Substitutions in a minibinder against a Cohnella tail terminator

The target was the tail terminator from Cohnella, possibly a single domain of it.

Target sequence: MTTIFEVREAVIGTIGEAFPGMPILAEEIPQEQARPFFFVKDLPVVHSRIMGRRYVRSHSYEVQYFPSSIEGANQEILDVAERLTELLEQIRLGSGNLRGKGMRFETVEGVLRFMVTTDIHVFKTKEPVPLMGSASFKERVE

Starting binder sequence: SAHEEYMRILREAVEEIREALRSGRAADPEELYRRAAERVHARIEELRKRNPSVADFSRKKIEEMLREAVEQ

Backbone model:
Amino acid sequence: MTTIFEVREAVIGTIGEAFPGMPILAEEIPQEQARPFFFVKDLPVVHSRIMGRRYVRSHSYEVQYFPSSIEGANQEILDVAERLTELLEQIRLGSGNLRGKGMRFETVEGVLRFMVTTDIHVFKTKEPVPLMGSASFKERVE
Amino acid sequence: SAHEEYMRILREAVEEIREALRSGRAADPEELYRRAAERVHARIEELRKRNPSVADFSRKKIEEMLREAVEQ
Repeated sequence: MTTIFEVREAVIGTIGEAFPGMPILAEEIPQEQARPFFFVKDLPVVHSRIMGRRYVRSHSYEVQYFPSSIEGANQEILDVAERLTELLEQIRLGSGNLRGKGMRFETVEGVLRFMVTTDIHVFKTKEPVPLMGSASFKERVE
Repeated sequence: SAHEEYMRILREAVEEIREALRSGRAADPEELYRRAAERVHARIEELRKRNPSVADFSRKKIEEMLREAVEQ
């Protein structure tokens, strides 16, 4: 089963390969972080039922780009946004590719905020836990 | 790639935790996660020395990631 951290790393890795040497941060931005850089923020994972046991797990990310200069960086930001739009249509994950969708962006205080969502299709196959008095449950020791 | 190595490091840690919990060898699950996070953090820091696009996560955040993955 593809984990939450694997999807995040697929996104980060896809960006990192396209922008060699570019720092990508994901937890905190150090006060003296040199520009340019990316900051990748995970948004809450959303689970949706499609039909029966079929679920979609939606992973959304806000990719922030802090441009080289604090002022007059509008063209640089637009260039990065266009590159991200093309790039994130195919997000490499070892067993295949994920598709980026729902892409949109805005500039806030000179920082690009680029949104992307990718979906993981999941089949819920976990068996119900039997009631008290059942045989041994090795799986209850997680 | 560094990205693939990063995912491999985390996957291995998750599987080691799952096996330890499944086998009943872990007397203290909280310590199990803490120690795994320390090992993962150290390996990731080695990757980051040559690969600036590898994300910088604290030991605490890595522990949270491992816990989420194991519980998933």

All structures and outcomes here were computed rather than measured, with the effect of each substitution inferred from how a structure prediction rated the interface.

The first candidate carried F57Y, in a binder loop, and ranked higher than the start. Tyrosine lay against target Arg8 and Ala26 just as phenylalanine had, while binder Lys61 lost its contact with target Glu27. The added hydroxyl may suit the polar surroundings of Arg8, but the contacts did not explain the gain. This became the working design.

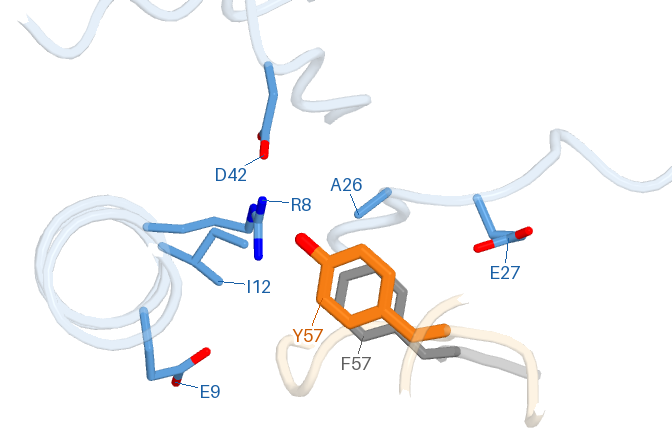
F57Y near target Arg8, Glu9 and Ala26, with the old side chain in gray, the new one in orange and target residues in blue. In every panel, a dashed line is a polar contact in that particular model; only those that persist from model to model count as bonds in the text.

Y57L, at the same position, gave a large predicted loss. Tyr57 had rested on target Arg8 and Ala26, and with leucine the binder could not be placed reliably. A short, branched side chain probably cannot replace the broad, flat face of a ring. Tyrosine stayed.

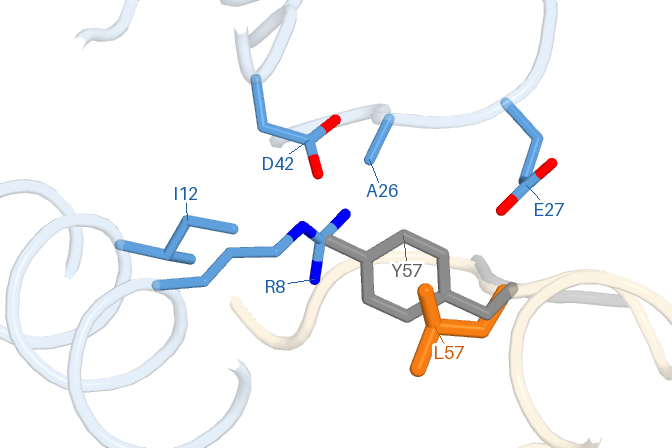
Y57L beside target Arg8 and Ala26.

With M7Y, in the binder's first helix, predicted binding was sharply reduced. Met7 had lain along target Glu6 and Glu9, and the variant gave no trustworthy complex. A rigid ring may fit poorly where flexible methionine could follow the target helix.

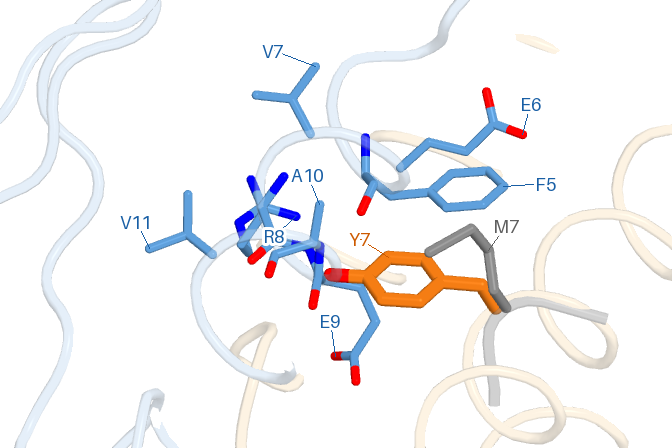
M7Y overlaid on the earlier design's pose, near target Glu6 and Glu9.

A55T, in the binder loop, ranked far lower. Ala55 had only grazed target Ile12, Ile24 and Ala26, and threonine left the binding position uncertain. The light contact may have concealed a space too tight for anything much larger than a methyl group.

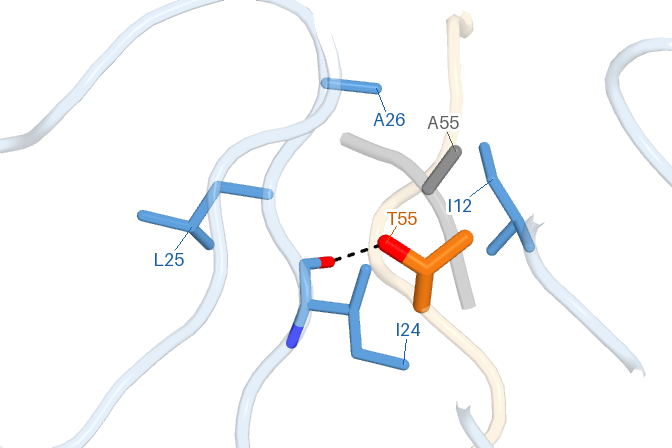
A55T among target Ile12, Ile24 and Ala26.

The neighboring loop substitution D56Y left predicted binding essentially unchanged. Asp56 had contacted target Leu25 and Glu27 and hydrogen-bonded to the backbone of Ala26 and Glu27, whereas tyrosine merely brushed Glu27. Binder Lys61 regained target Glu27, but binder Pro52 lost its contacts with target Pro23 and Ile24, and binder Tyr57 came off target Arg8. The aspartate's hydrogen bonds therefore seemed dispensable, though tyrosine was not adopted.

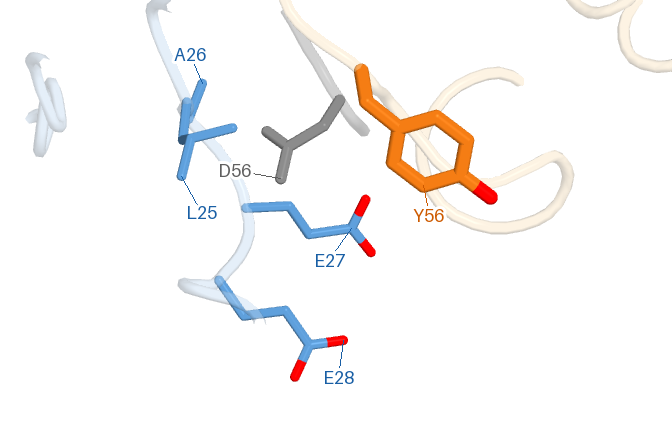
D56Y alongside target Leu25, Ala26 and Glu27.

P52K, earlier in that loop, ranked about level with the working design. Lysine gave up proline's contact with target Gly21 but kept the one with Pro23, along with the backbone-to-backbone hydrogen bond to Ile24. Binder Lys61 again reached target Glu27. A bond between backbones needs no particular side chain, which may explain the tolerance. Proline was retained.

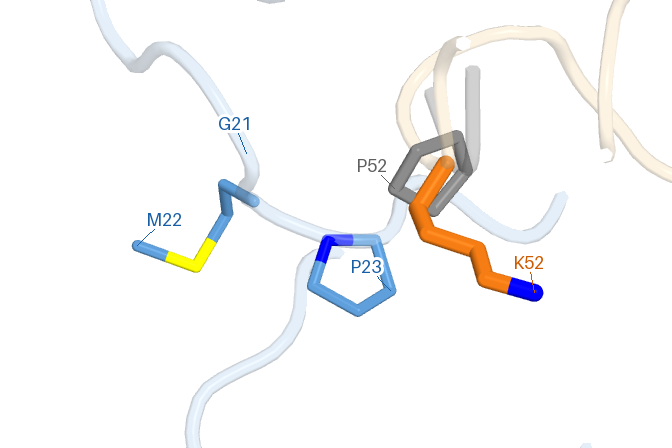
P52K next to target Gly21, Met22 and Pro23.

R11L, in the first helix, was expected to reduce affinity greatly. Arg11 had formed a salt bridge with target Glu6, and the leucine variant had no dependable placement. Leucine offers neither the charge nor the reach of arginine, so this acidic spot probably needs a positive partner.

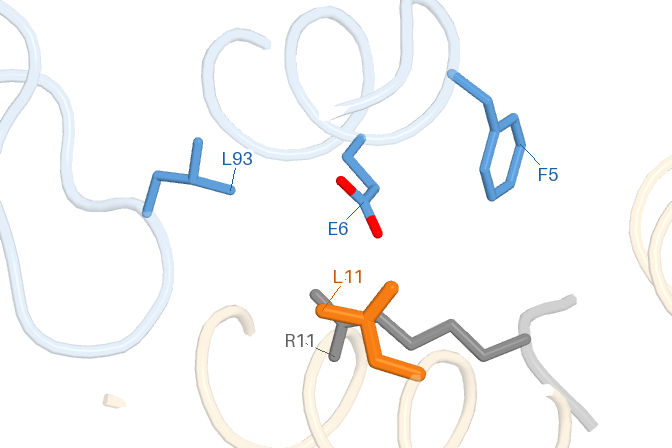
R11L near target Phe5, Glu6 and Leu93.

For H3V, near the start of that helix, the result was a large predicted loss. His3 had covered target Ile12 and Gly13, and no convincing complex emerged with valine. Glycine leaves a shallow patch on a helix that a flat ring can cover. Valine is shorter and less favorable in helices, and either property could have mattered.

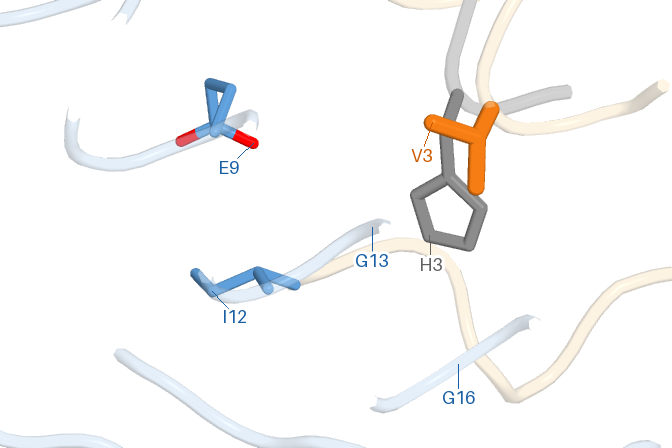
H3V facing target Ile12 and Gly13.

D56P improved predicted binding. Proline kept the contact with target Leu25 and gave up the aspartate's hydrogen bonds and its contact with Glu27. Elsewhere, binder Lys61 regained target Glu27, binder Pro52 lost target Pro23 and its backbone bond to Ile24, and binder Tyr57 no longer lay flat against target Arg8. Those shifts had also accompanied D56Y, so the gain more plausibly came from proline stiffening the loop while still touching Leu25. The working design now held Pro56 and Tyr57.

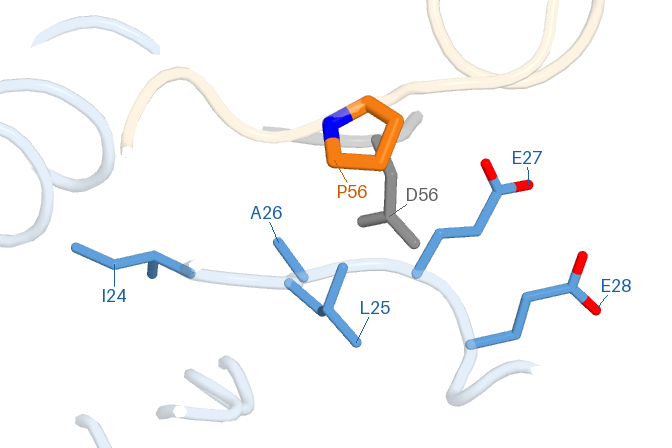
D56P beside target Leu25, Ala26 and Glu27.

The A55E candidate ranked far below this working design. Ala55 had sat in faint contact with target Ile12, Ile24, Leu25 and Ala26, and the model could not settle on a complex with glutamate. As with threonine, extra bulk was a likely cause, perhaps worsened by a charge among nonpolar residues.

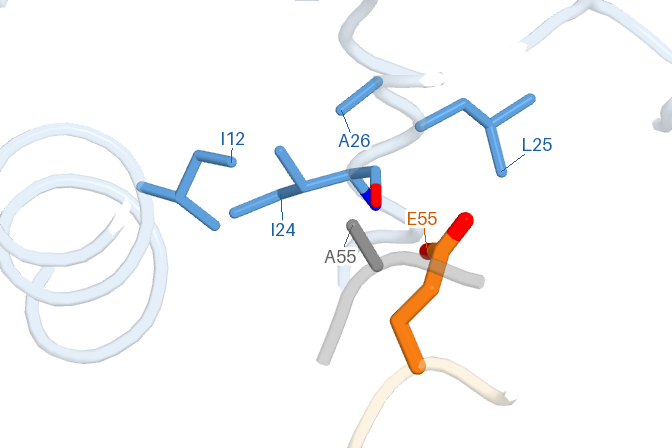
A55E among target Ile12, Ile24, Leu25 and Ala26.

Y57M brought a steep drop in predicted binding. In the working design, Tyr57 now hydrogen-bonded to target Arg8 and Glu9 while resting on Ala26. Methionine, which gave no reliable complex, has neither hydroxyl nor ring. Since phenylalanine had been tolerated and leucine had not, the ring appeared to be the main requirement.

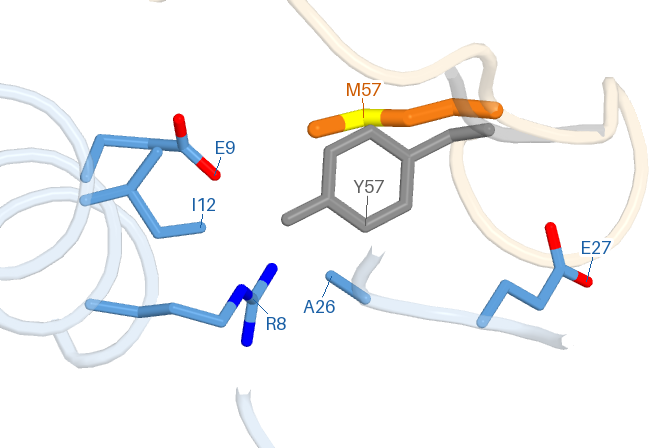
Y57M overlaid on the earlier design's pose, near target Arg8, Glu9 and Ala26.

A55L was also a large predicted loss. Alanine's light contacts with target Ile12, Ile24, Leu25 and Ala26 gave way to an uncertain binding position. Leucine matches the nonpolar character of this patch, so the result pointed to size as the limit.

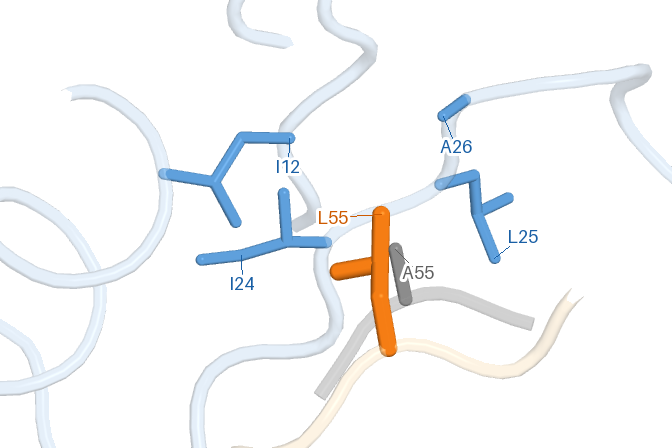
A55L surrounded by target Ile12, Ile24, Leu25 and Ala26.

With S58G, further along the loop, the candidate ranked much lower. Ser58 had hydrogen-bonded to target Glu27 through both backbone and side chain, and the glycine variant could not be docked with confidence. Glycine removes the hydroxyl and loosens the backbone, which could have undermined both bonds.

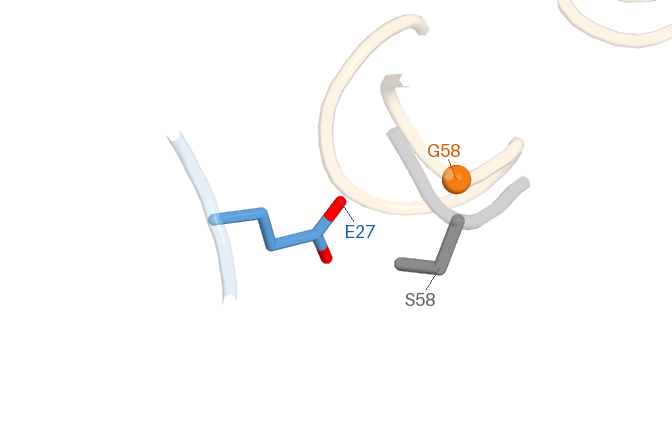
S58G next to target Glu27.

P56E was expected to reduce affinity substantially. Pro56 had leaned on target Leu25, and glutamate yielded no credible complex. Lost rigidity and repulsion from target Glu27 might both have contributed. However, the similarly charged aspartate had been tolerated, as had tyrosine, so the size of the loss remained unexplained.

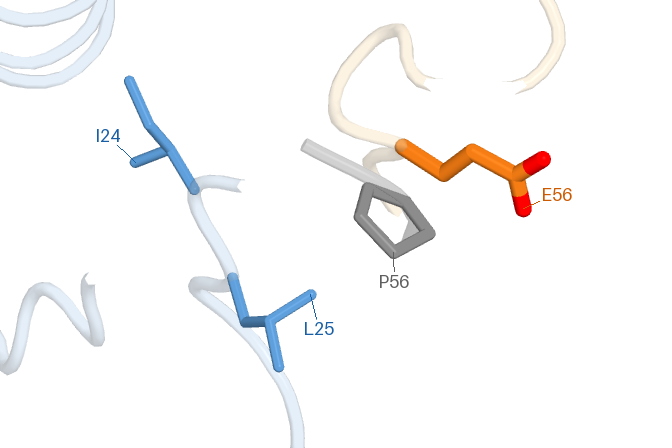
P56E near target Ile24 and Leu25.

S1Y, at the binder's N-terminus, made no appreciable difference to predicted binding. Ser1 had only skimmed target Glu17 and Arg92, while tyrosine settled against Glu17. Added contact at a presumably mobile chain end seemed to count for little, and serine was kept.

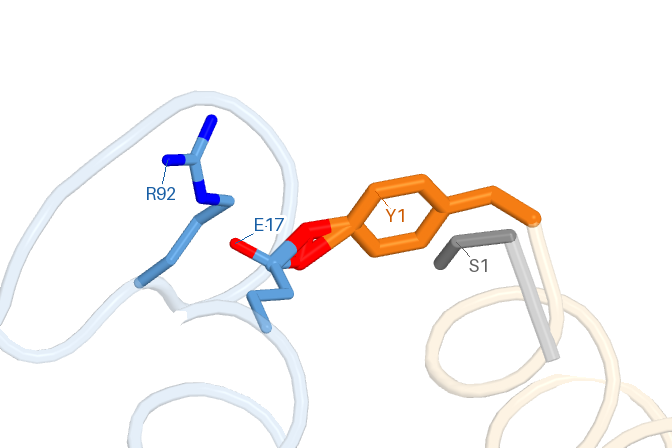
S1Y near target Glu17 and Arg92.

The M7A candidate showed a large predicted loss. Met7 had spanned target Glu6, Glu9, Ala10 and Leu93, and alanine left the complex poorly defined. With both a much smaller residue and a bulky ring disfavored, this site seemed to need methionine's combination of length and flexibility.

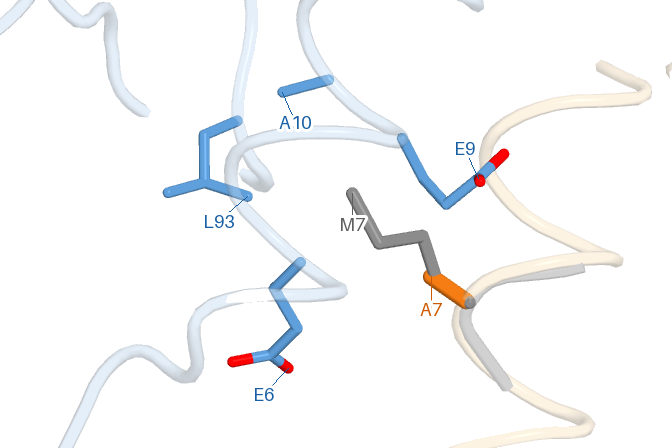
M7A overlaid on the earlier design's pose, near target Glu6, Glu9, Ala10 and Leu93.

K61N, in the binder's third helix, ranked far lower. Lys61 had lain against target Glu27, and asparagine gave no dependable placement. The shorter, neutral side chain may have lost both reach and attraction to this acidic loop. The contact had come and gone in earlier candidates, however, so it was at most a partial explanation.

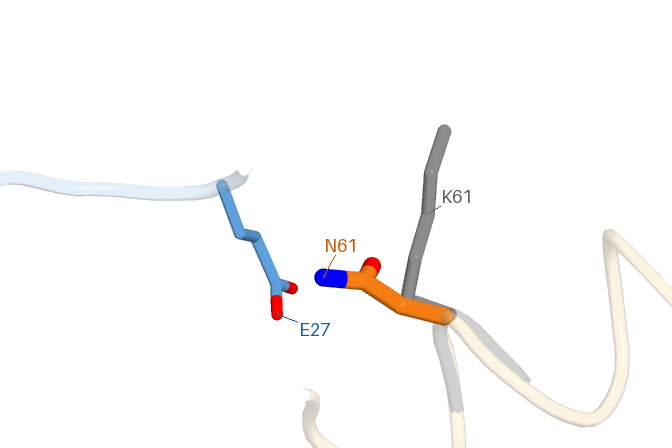
K61N overlaid on the earlier design's pose, beside target Glu27.

A55I strongly reduced predicted binding. Here the new side chain could be seen pressing on target Ile12, Ile24 and Ala26, which alanine had only grazed. Closer contact did not make a better interface. Together with the threonine, glutamate and leucine results, this suggested that a larger residue crowds the site or distorts the loop.

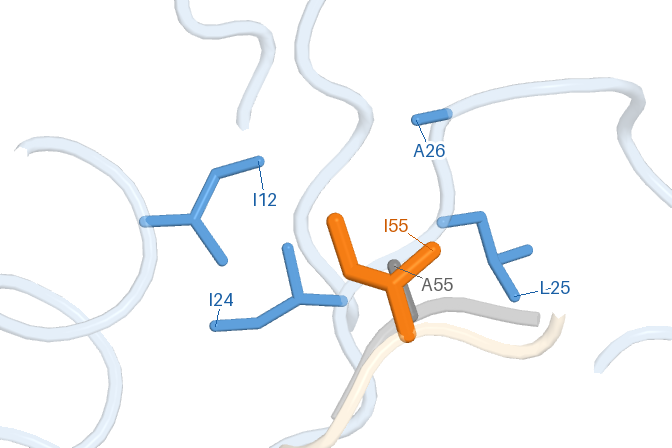
A55I among target Ile12, Ile24 and Ala26.

Y6K, in the first helix, produced a large predicted gain. Tyr6 had simply rested on target Glu9, and lysine kept that contact while adding a salt bridge. Binder Leu10 also reached target Glu9, binder Ser53 met target Gly16, and binder Ala55 closed onto target Ile12. Pairing the glutamate's charge probably helped seat both the helix and the loop. Lys6 was carried forward.

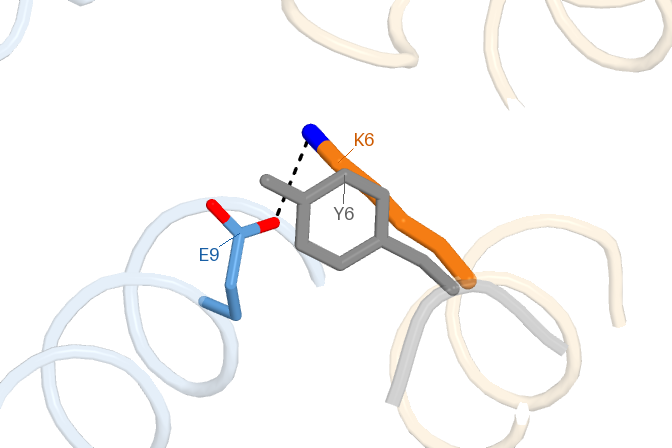
Y6K facing target Glu9.

The best design overall combined Y6K, D56P and F57Y. It ranked far higher than the start, and its interface was predicted with confidence.

Final binder sequence: SAHEEKMRILREAVEEIREALRSGRAADPEELYRRAAERVHARIEELRKRNPSVAPYSRKKIEEMLREAVEQ

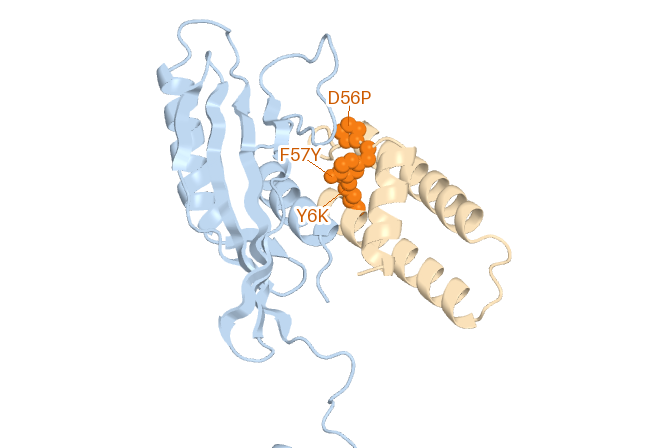
The whole final complex, with the target in pale blue, the binder in pale orange and the side chains that differ from the start as orange spheres.

Against this target, the predictions favored a binder helix that answered the acidic target helix with long, positive side chains: Lys6 for target Glu9 and Arg11 for target Glu6. Between them they favored the long, flexible Met7, and at position 3 a histidine over target Ile12 and Gly13. Binder Leu10, Val14, Met65 and Ala69 covered target Phe5, and binder Gln72 hydrogen-bonded to the backbone of the target's N-terminus, although none of these positions was varied.

Along target residues 24 to 27, the predictions favored a closely fitted binder loop: a small alanine at 55, proline at 56 against target Leu25, an aromatic ring at 57, preferably tyrosine for target Arg8 and Glu9, and serine at 58 bonding to target Glu27, with binder Lys61 alongside. Positions 1 and 52 tolerated the substitutions tried, without benefit. The predictions argued against enlarging Ala55, placing glutamate at 56, removing the ring at 57, replacing Met7 with a ring or a small residue, and giving up the polar or charged side chains at 3, 11, 58 and 61.